# A minibinder against an Actinoplanes NERD domain-containing protein

Let's begin with the surface the binder covers. Our target is a NERD domain-containing protein from Actinoplanes, and the site is made of two helical stretches and the loop that follows the second. It offers a hydrophobic patch of valine, isoleucine, alanine and tryptophan, with lysine and arginine side chains alongside.

Here is the target: MPDSRGRWRPFRREATKVRELPSLGPAWHIVDWTPPRDFDEPIADRFLAIGPGGVFSVLVVAHGRTRVLLAGDVIQSEGKRYTYVHEARRSAQEVSRQFSTVIGHNVPVTAVLVLDGDGVISVHGLPKDCLVATGPELDRLLLATGARISAGTAGKLARAARWLPRPGVPPS

And here is the starting minibinder, 83 residues long: MKKISEKELEKLIKKFAKDNMEYLKKNGLPDDESLIRGIRLFAAMLYLKALDKKMTKEEVEELAEKFKEKYKKIVKKTKEELR

Computed backbone of the complex, before any changes:
């Protein structure tokens, strides 16, 4: 259920369960990517998943029992439109820019939006350049991306990611 | 000299970040996001370079000191431009 301000309130416990990707094995690494704790409570959880399939920037939106409509780049619920697909893309682009700067060559990062909840999700079109999954599907989706980098490279990226800037003020 | 261990490297990088953040705070620019992001980007670069090039502790410290000298100049210039 959205809070009194019309936002979905992430339950920390549910978002943490999405991060528990037990099927991925030890070659995959989860790096917290939560924005600095500011004055507004975030309605979504963010992390990086880094493994043989590459680098994934994951935005989790907990929708509870609320019905959600996905139509291309638009997420709609209870008559209101949300830009989470654009947010997921922007986050992935920033992570890619940071890694590319640090490494000195392009590091692709895949945007992932997770819609986590028990409510019905109606899909009327998939976005471009952003993977969409439910919480329970996420590890299977990540495994299906194949192998793009070695386990050694994934490990180095994950360890270096701990030092990178987290997202700051939302527009930047 | 021996290649720096990951635990030693993490300790040095944490100290590096702390020292530069304290310098920024003392010099009147404590929340400048561009300068803070610079510290973090260099920390990530230093981590990867130390592992890839099998750097010694002394080599990591030398590179960190070079950054600190450049960073101090940037902070001073930024402060003067804001006057």
């Amino acid at each position: 259920m959205p809070d009194s301000r019309g936002r979905w309130r992430p339950f920390r416990r549910e978002a943490t369960k999405v991060r528990e990707l037990p099927s991925l094995g030890p070659a995959w690494h989860i790096v917290d990517w939560t924005p600095p704790r500011d004055f507004d409570e975030p309605i979504a959880d963010r992390f990086l998943a880094i493994g043989p399939g590459g680098v994934f920037s994951v935005l989790v939106v907990a929708h509870g029992r609320t019905r959600v409509l996905l139509a291309g780049d638009v997420i709609q619920s209870e008559g209101k439109r949300y830009t989470y697909v654009h947010e997921a893309r922007r986050s992935a682009q920033e992570v890619s820019r940071q890694f590319s700067t640090v490494i000195g060559h392009n590091v692709p990062v895949t945007a992932v939006l997770v819609l986590d909840g028990d409510g019905v999700i109606s899909v009327h079109g998939l976005p471009k350049d952003c993977l969409v999954a439910t919480g329970p599907e996420l590890d299977r989706l990540l495994l299906a991306t194949g192998a793009r980098i070695s386990a050694g490279t994934a490990g180095k990226l994950a360890r270096a990611a701990r030092w990178l800037p987290r997202p700051g003020v939302p527009p930047s | 000299m021996k290649k720096i261990s990951e635990k030693e490297l993490e300790k040095l990088i944490k100290k590096f970040a702390k020292d530069n953040m304290e310098y920024l705070k003392k010099n009147g620019l404590p929340d400048d996001e561009s300068l803070i992001r610079g510290i973090r980007l260099f920390a990530a670069m230093l981590y990867l370079k130390a592992l890839d090039k099998k750097m010694t502790k002394e080599e990591v410290e030398e590179l960190a000191e070079k950054f600190k000298e450049k960073y101090k100049k940037i902070v001073k210039k930024t402060k003067e431009e804001l006057r």

The binder's second helix supplies most of the contacts, while its first helix meets the target's Arg159, Arg162 and Trp163. Every structure and outcome we discuss is computed, by predicting a complex and assessing its interface, and none is measured. Each design is made from the best one so far, which I'll call the baseline.

1. We start with L41T, in the binder's second helix, where Leu41 rests against the target's Gln98 and Pro165. Built from the starting design, this variant is predicted to be the weaker binder. Threonine only grazes the target's Thr101, Val102 and Pro165, although the binder's Leu48 picks up Val102. A shorter, more polar side chain probably leaves this space underfilled, and we keep leucine.

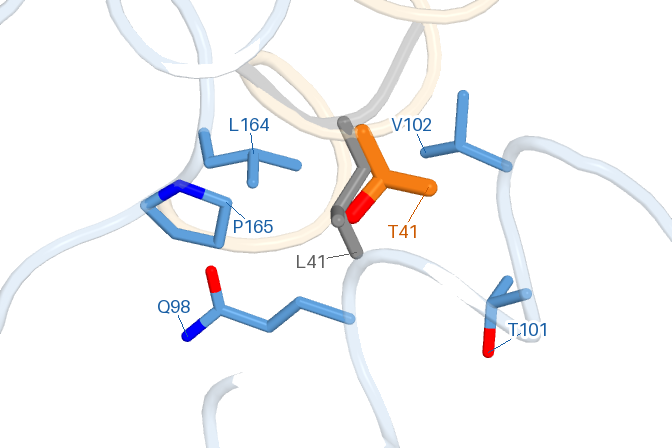
L41T near the target's Gln98, Thr101, Val102 and Pro165, with the old side chain in gray, the new one in orange and target residues in blue. Dashes in these pictures mark polar contacts in a single prediction; a bond that most other predictions lack is treated as absent in the text.

2. Further along that helix, L48W replaces a leucine touching the target's Ile103, Lys156 and Ala160. If you make this mutation, predicted binding goes up. Tryptophan keeps those partners and also reaches the target's Val102 and Leu157. Its broad ring plausibly covers more of the nonpolar surface spanning the two target helices. L48W joins the baseline.

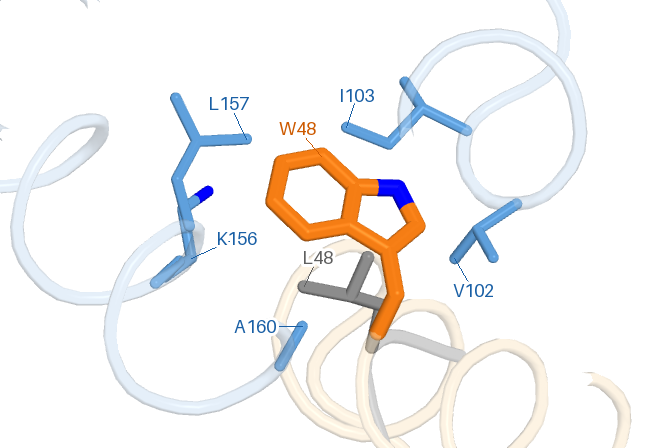
L48W with the target's Val102, Ile103, Lys156, Leu157 and Ala160.

3. One turn on, D52S changes an aspartate that forms a salt bridge with the target's Lys156. The computed outcome is no real change in binding. Serine scarcely reaches the lysine, so the salt bridge seems dispensable here, at least when a small polar group takes its place. The baseline keeps Asp52.

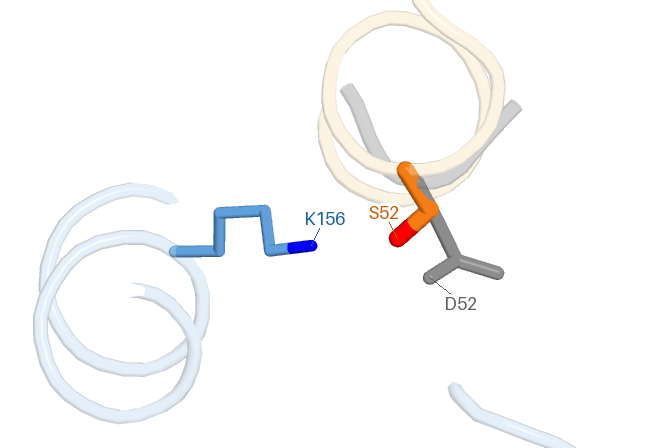
D52S beside the target's Lys156.

4. Now take R37D, toward the start of the second helix. In the baseline, Arg37 lies against the target's Pro165 and hydrogen-bonds to the backbone of its Arg166. The modelled complex bearing R37D is likely tighter. Aspartate retains the Pro165 contact without the hydrogen bond. Elsewhere, the binder's Met21, Ile36 and Ile39 now meet the target's Pro171, while its Ala44 loses the target's Leu164. A negative charge may suit this arginine-rich region and let the target's tail settle against the binder. We carry R37D forward with L48W.

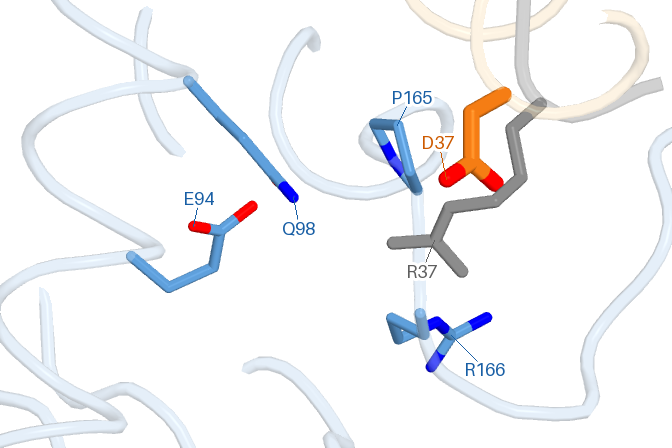
R37D with the target's Glu94, Gln98, Pro165 and Arg166.

5. Over in the first helix, E10W replaces a glutamate that is salt-bridged to the target's Arg162. This variant is predicted to perform worse than the baseline. The new ring leans on the target's Trp163, but the salt bridge is gone, and the binder's Ile39 and Ala44 part from the target's Pro171 and Trp163, respectively. Aromatic contact apparently doesn't repay those losses, so Glu10 stays.

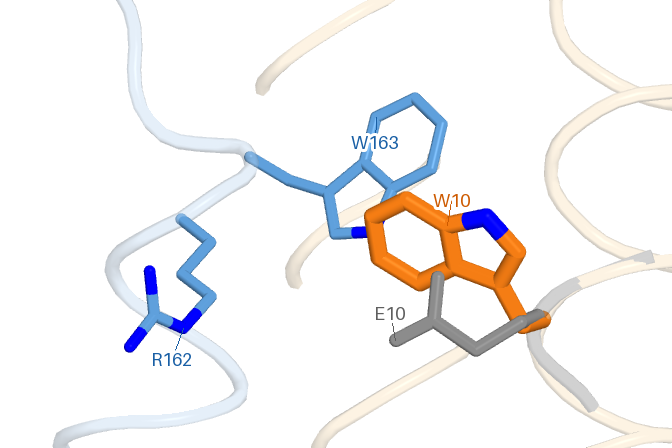
E10W beside the target's Arg162 and Trp163.

6. M21R, also in the first helix, alters a methionine that touches Pro171 in the target's tail. The resulting design is modelled as neither stronger nor weaker than the baseline. Arginine only brushes Pro171, the binder's Ile39 loses that proline, and its Arg40 gives up hydrogen bonds to the backbone of the target's Val169 and Pro170. This suggests that these tail contacts matter little in themselves. We keep Met21.

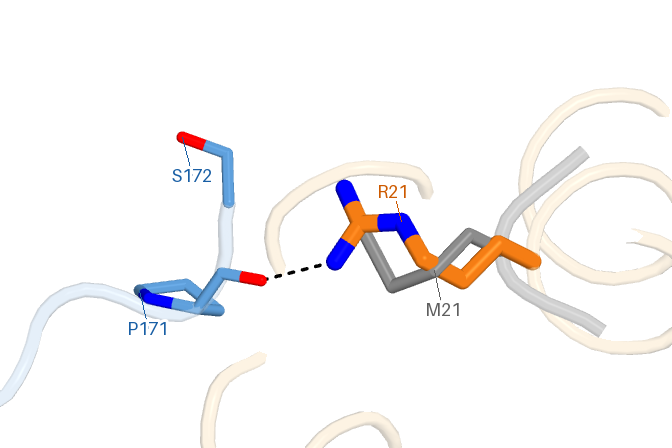
M21R near the target's Pro171 and Ser172.

7. Next is I13A, at a first-helix isoleucine that sits against the target's Trp163. Make this mutation and predicted binding falls sharply. The variant cannot be placed on the target with confidence, so I have no new contacts to describe. A reasonable inference is that alanine is too small to support the tryptophan ring as isoleucine does. Ile13 remains.

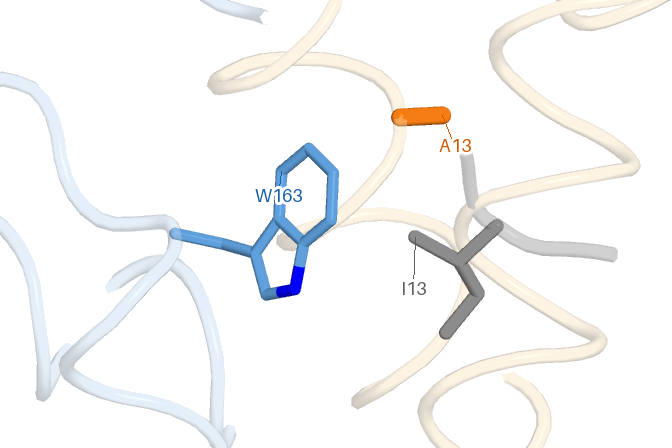
I13A, with the variant laid onto the earlier design's pose, beside the target's Trp163.

8. With W48F we return to the second helix, where the baseline's tryptophan now contacts the target's Ile103, Lys156 and Leu157. The outcome is a predicted loss of binding. Yet phenylalanine touches all of those, plus Val102 and Ala160. The binder's Ala44 also regains the target's Leu164, while its Ile39 loses the target's Pro171. The contacts don't explain this result, though the larger ring may simply bury more surface. Trp48 stays.

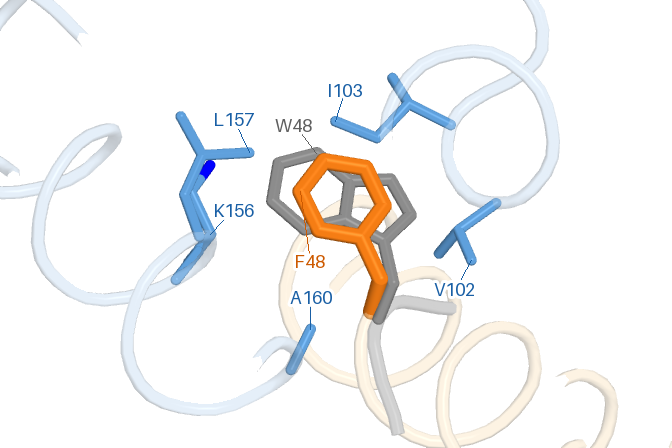
W48F with the target's Val102, Ile103, Lys156, Leu157 and Ala160.

9. Consider A44L, midway along the second helix, where alanine touches the target's Val102 and Trp163. In the prediction, this complex is likely much looser than the baseline's. Leucine contacts the target's Val102 and Ala160, and the binder's Tyr47 also gains Ala160. But the binder's Arg40 loses its hydrogen bond to the Trp163 backbone, and its Leu41 comes away from the target's Gln98. Extra bulk probably wedges apart surfaces that sit close together. We keep alanine.

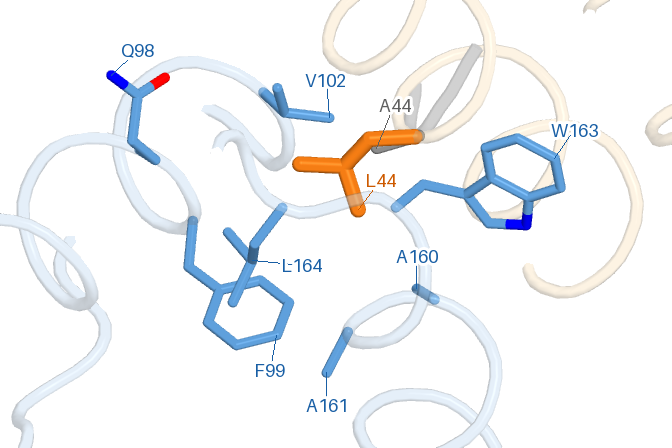
A44L among the target's Gln98, Phe99, Val102, Ala160, Trp163 and Leu164.

10. I13F puts an aromatic ring in place of the first-helix isoleucine beside the target's Trp163. This design is computed to perform far worse than the baseline. Phenylalanine still touches Trp163, but the binder's Lys14, Leu41 and Met45 lose the target's Trp163, Gln98 and Val102, respectively. Taken with I13A, this suggests a fit that depends on size and shape, with alanine too small and phenylalanine too bulky. Ile13 is retained.

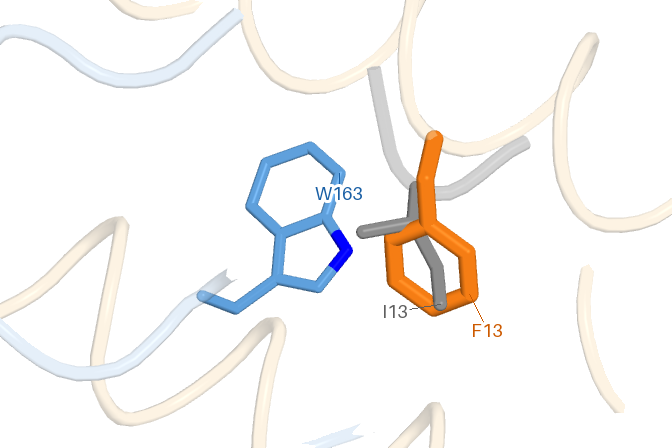
I13F beside the target's Trp163.

11. D52A revisits the second-helix aspartate paired with the target's Lys156. Made from the current baseline, this variant is expected to be the weaker binder. Alanine hardly meets the lysine, and the binder's Met21, Ile36 and Ile39 all lose the target's Pro171. Serine was tolerated, albeit in an earlier baseline, so the cost may come from losing polarity as well as charge. Asp52 stays.

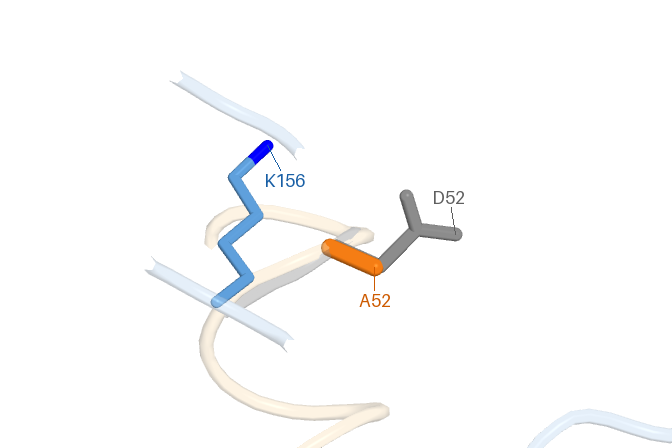
D52A beside the target's Lys156.

12. At the same position, D52F exchanges that salt-bridging aspartate for phenylalanine. The modelled outcome is a large loss of binding. Despite its size, the ring makes only glancing contact with the target's Lys156, and the binder's Ile36 loses the target's Pro171. Across serine, alanine and phenylalanine, the likeliest reading is that this spot prefers something small and polar. Again we keep aspartate.

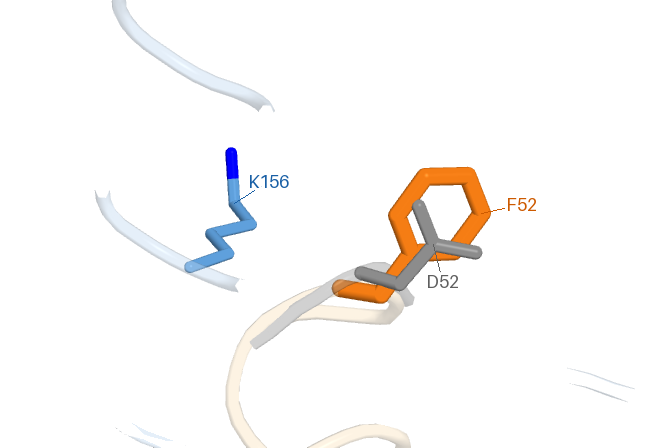
D52F beside the target's Lys156.

13. Now for Y47V in the second helix. The baseline's tyrosine lies against the target's Arg159 and Trp163 and hydrogen-bonds to its Arg162. If you put valine here, predicted binding rises. Valine touches the target's Arg159 and Ala160, the hydrogen bond disappears, and the binder's Ala44 loses Trp163. Those contacts offer no obvious explanation; perhaps a compact side chain lets the helices seat more comfortably. Y47V enters the baseline alongside R37D and L48W.

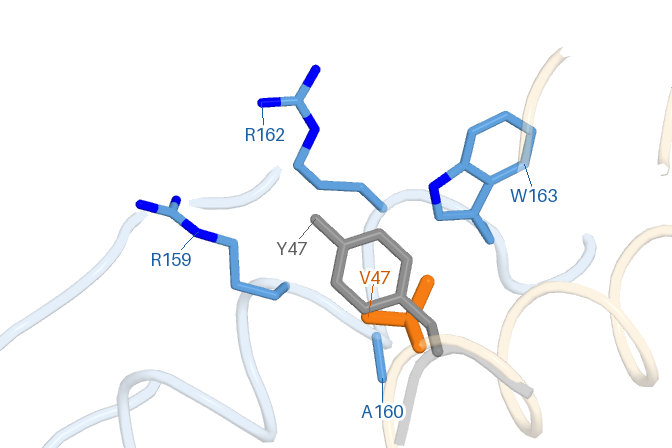
Y47V with the target's Arg159, Ala160, Arg162 and Trp163.

14. K14R changes a first-helix lysine that runs alongside the target's Trp163. The complex bearing it is predicted to be far looser, and no reliable arrangement of the two proteins emerges. Since the charge is unchanged, arginine's wider head may fit poorly near the tryptophan, but there are no contacts to confirm that. Lys14 stays.

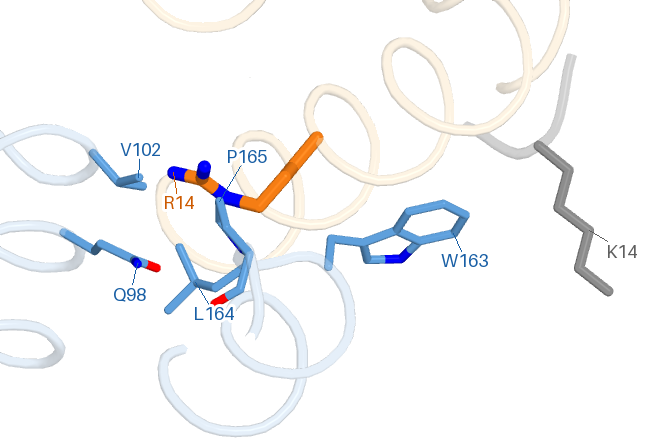
K14R, with the variant laid onto the earlier design's pose, and the target's Gln98, Val102, Trp163, Leu164 and Pro165.

15. R40N replaces a second-helix arginine that hydrogen-bonds to the target's backbone at Arg162, Trp163 and Leu164. It also rests against Trp163, Leu164 and Pro165, close to the positive charge of the target's Arg166. The variant is predicted to perform on par with the baseline. Asparagine keeps the Trp163 hydrogen bond and the Pro165 contact, while the binder's Ala44 and Val47 gain Trp163. That packing, with less charge repulsion, may offset what is lost. The baseline keeps Arg40.

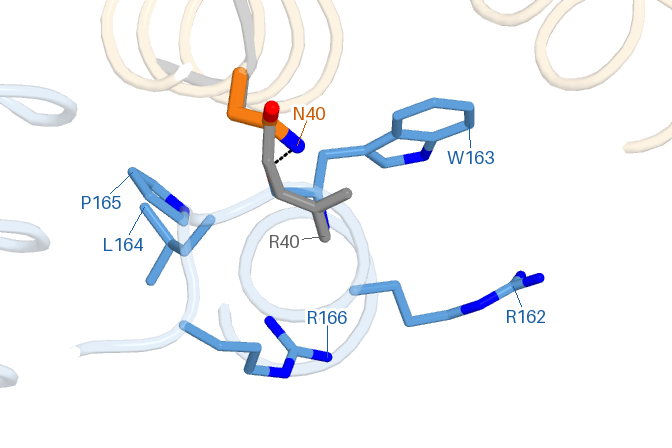
R40N with the target's Arg162, Trp163, Leu164, Pro165 and Arg166.

16. M45K changes a second-helix methionine lying across the target's Thr101 and Val102. Compared with the baseline, this design is modelled as a much weaker binder. Lysine holds on to Val102 but loses Thr101. The side chains are similar in length, so the likely cost is a charge placed against a largely nonpolar surface without a partner. Met45 stays.

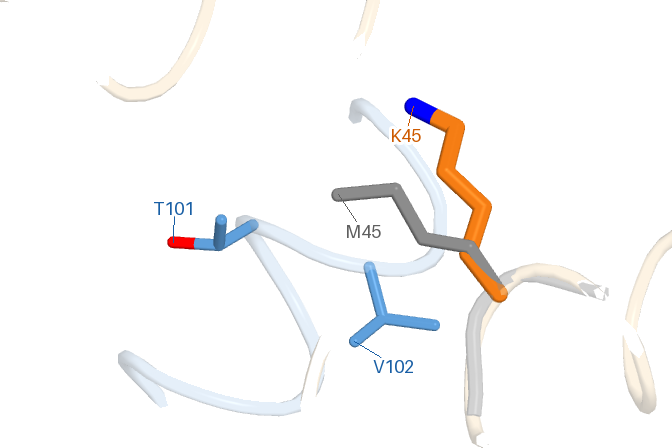
M45K beside the target's Thr101 and Val102.

The best design overall is therefore design 13, which carries R37D, Y47V and L48W. It is predicted to bind far better than the starting design, and its interface is modelled with confidence.

Here is its sequence: MKKISEKELEKLIKKFAKDNMEYLKKNGLPDDESLIDGIRLFAAMLVWKALDKKMTKEEVEELAEKFKEKYKKIVKKTKEELR

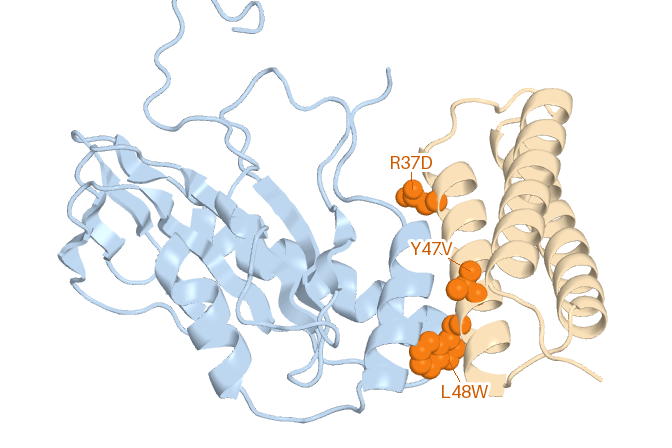
The whole final complex, with the target in pale blue, the binder in pale orange and the side chains from R37D, Y47V and L48W as orange spheres.

So what does this target want from a binder? The predictions favor a snug seat for the target's Trp163, lined by the binder's Ile13, Lys14, Ala17, Arg40 and Ala43. Isoleucine at 13 and lysine at 14 look especially sensitive to replacement, whereas position 40 accepts either arginine or asparagine, both hydrogen-bonding to the target's backbone.

Along the binder's second helix, they favor nonpolar side chains sized to each spot: leucine at 41, a small alanine at 44, methionine at 45, a compact valine at 47 and a broad tryptophan at 48. Around that core, they favor acidic residues facing a basic surface, namely Glu10, Asp37 and Asp52, with serine tolerated at 52 in the one setting tried. The binder's Glu6 also pairs with the target's Arg159, though it was never varied.

And the predictions argue against extra bulk at binder positions 13 and 44, smaller side chains at 13, 41 and 48, arginine at 14, lysine at 45, and hydrophobic replacements for the acids at 10 and 52.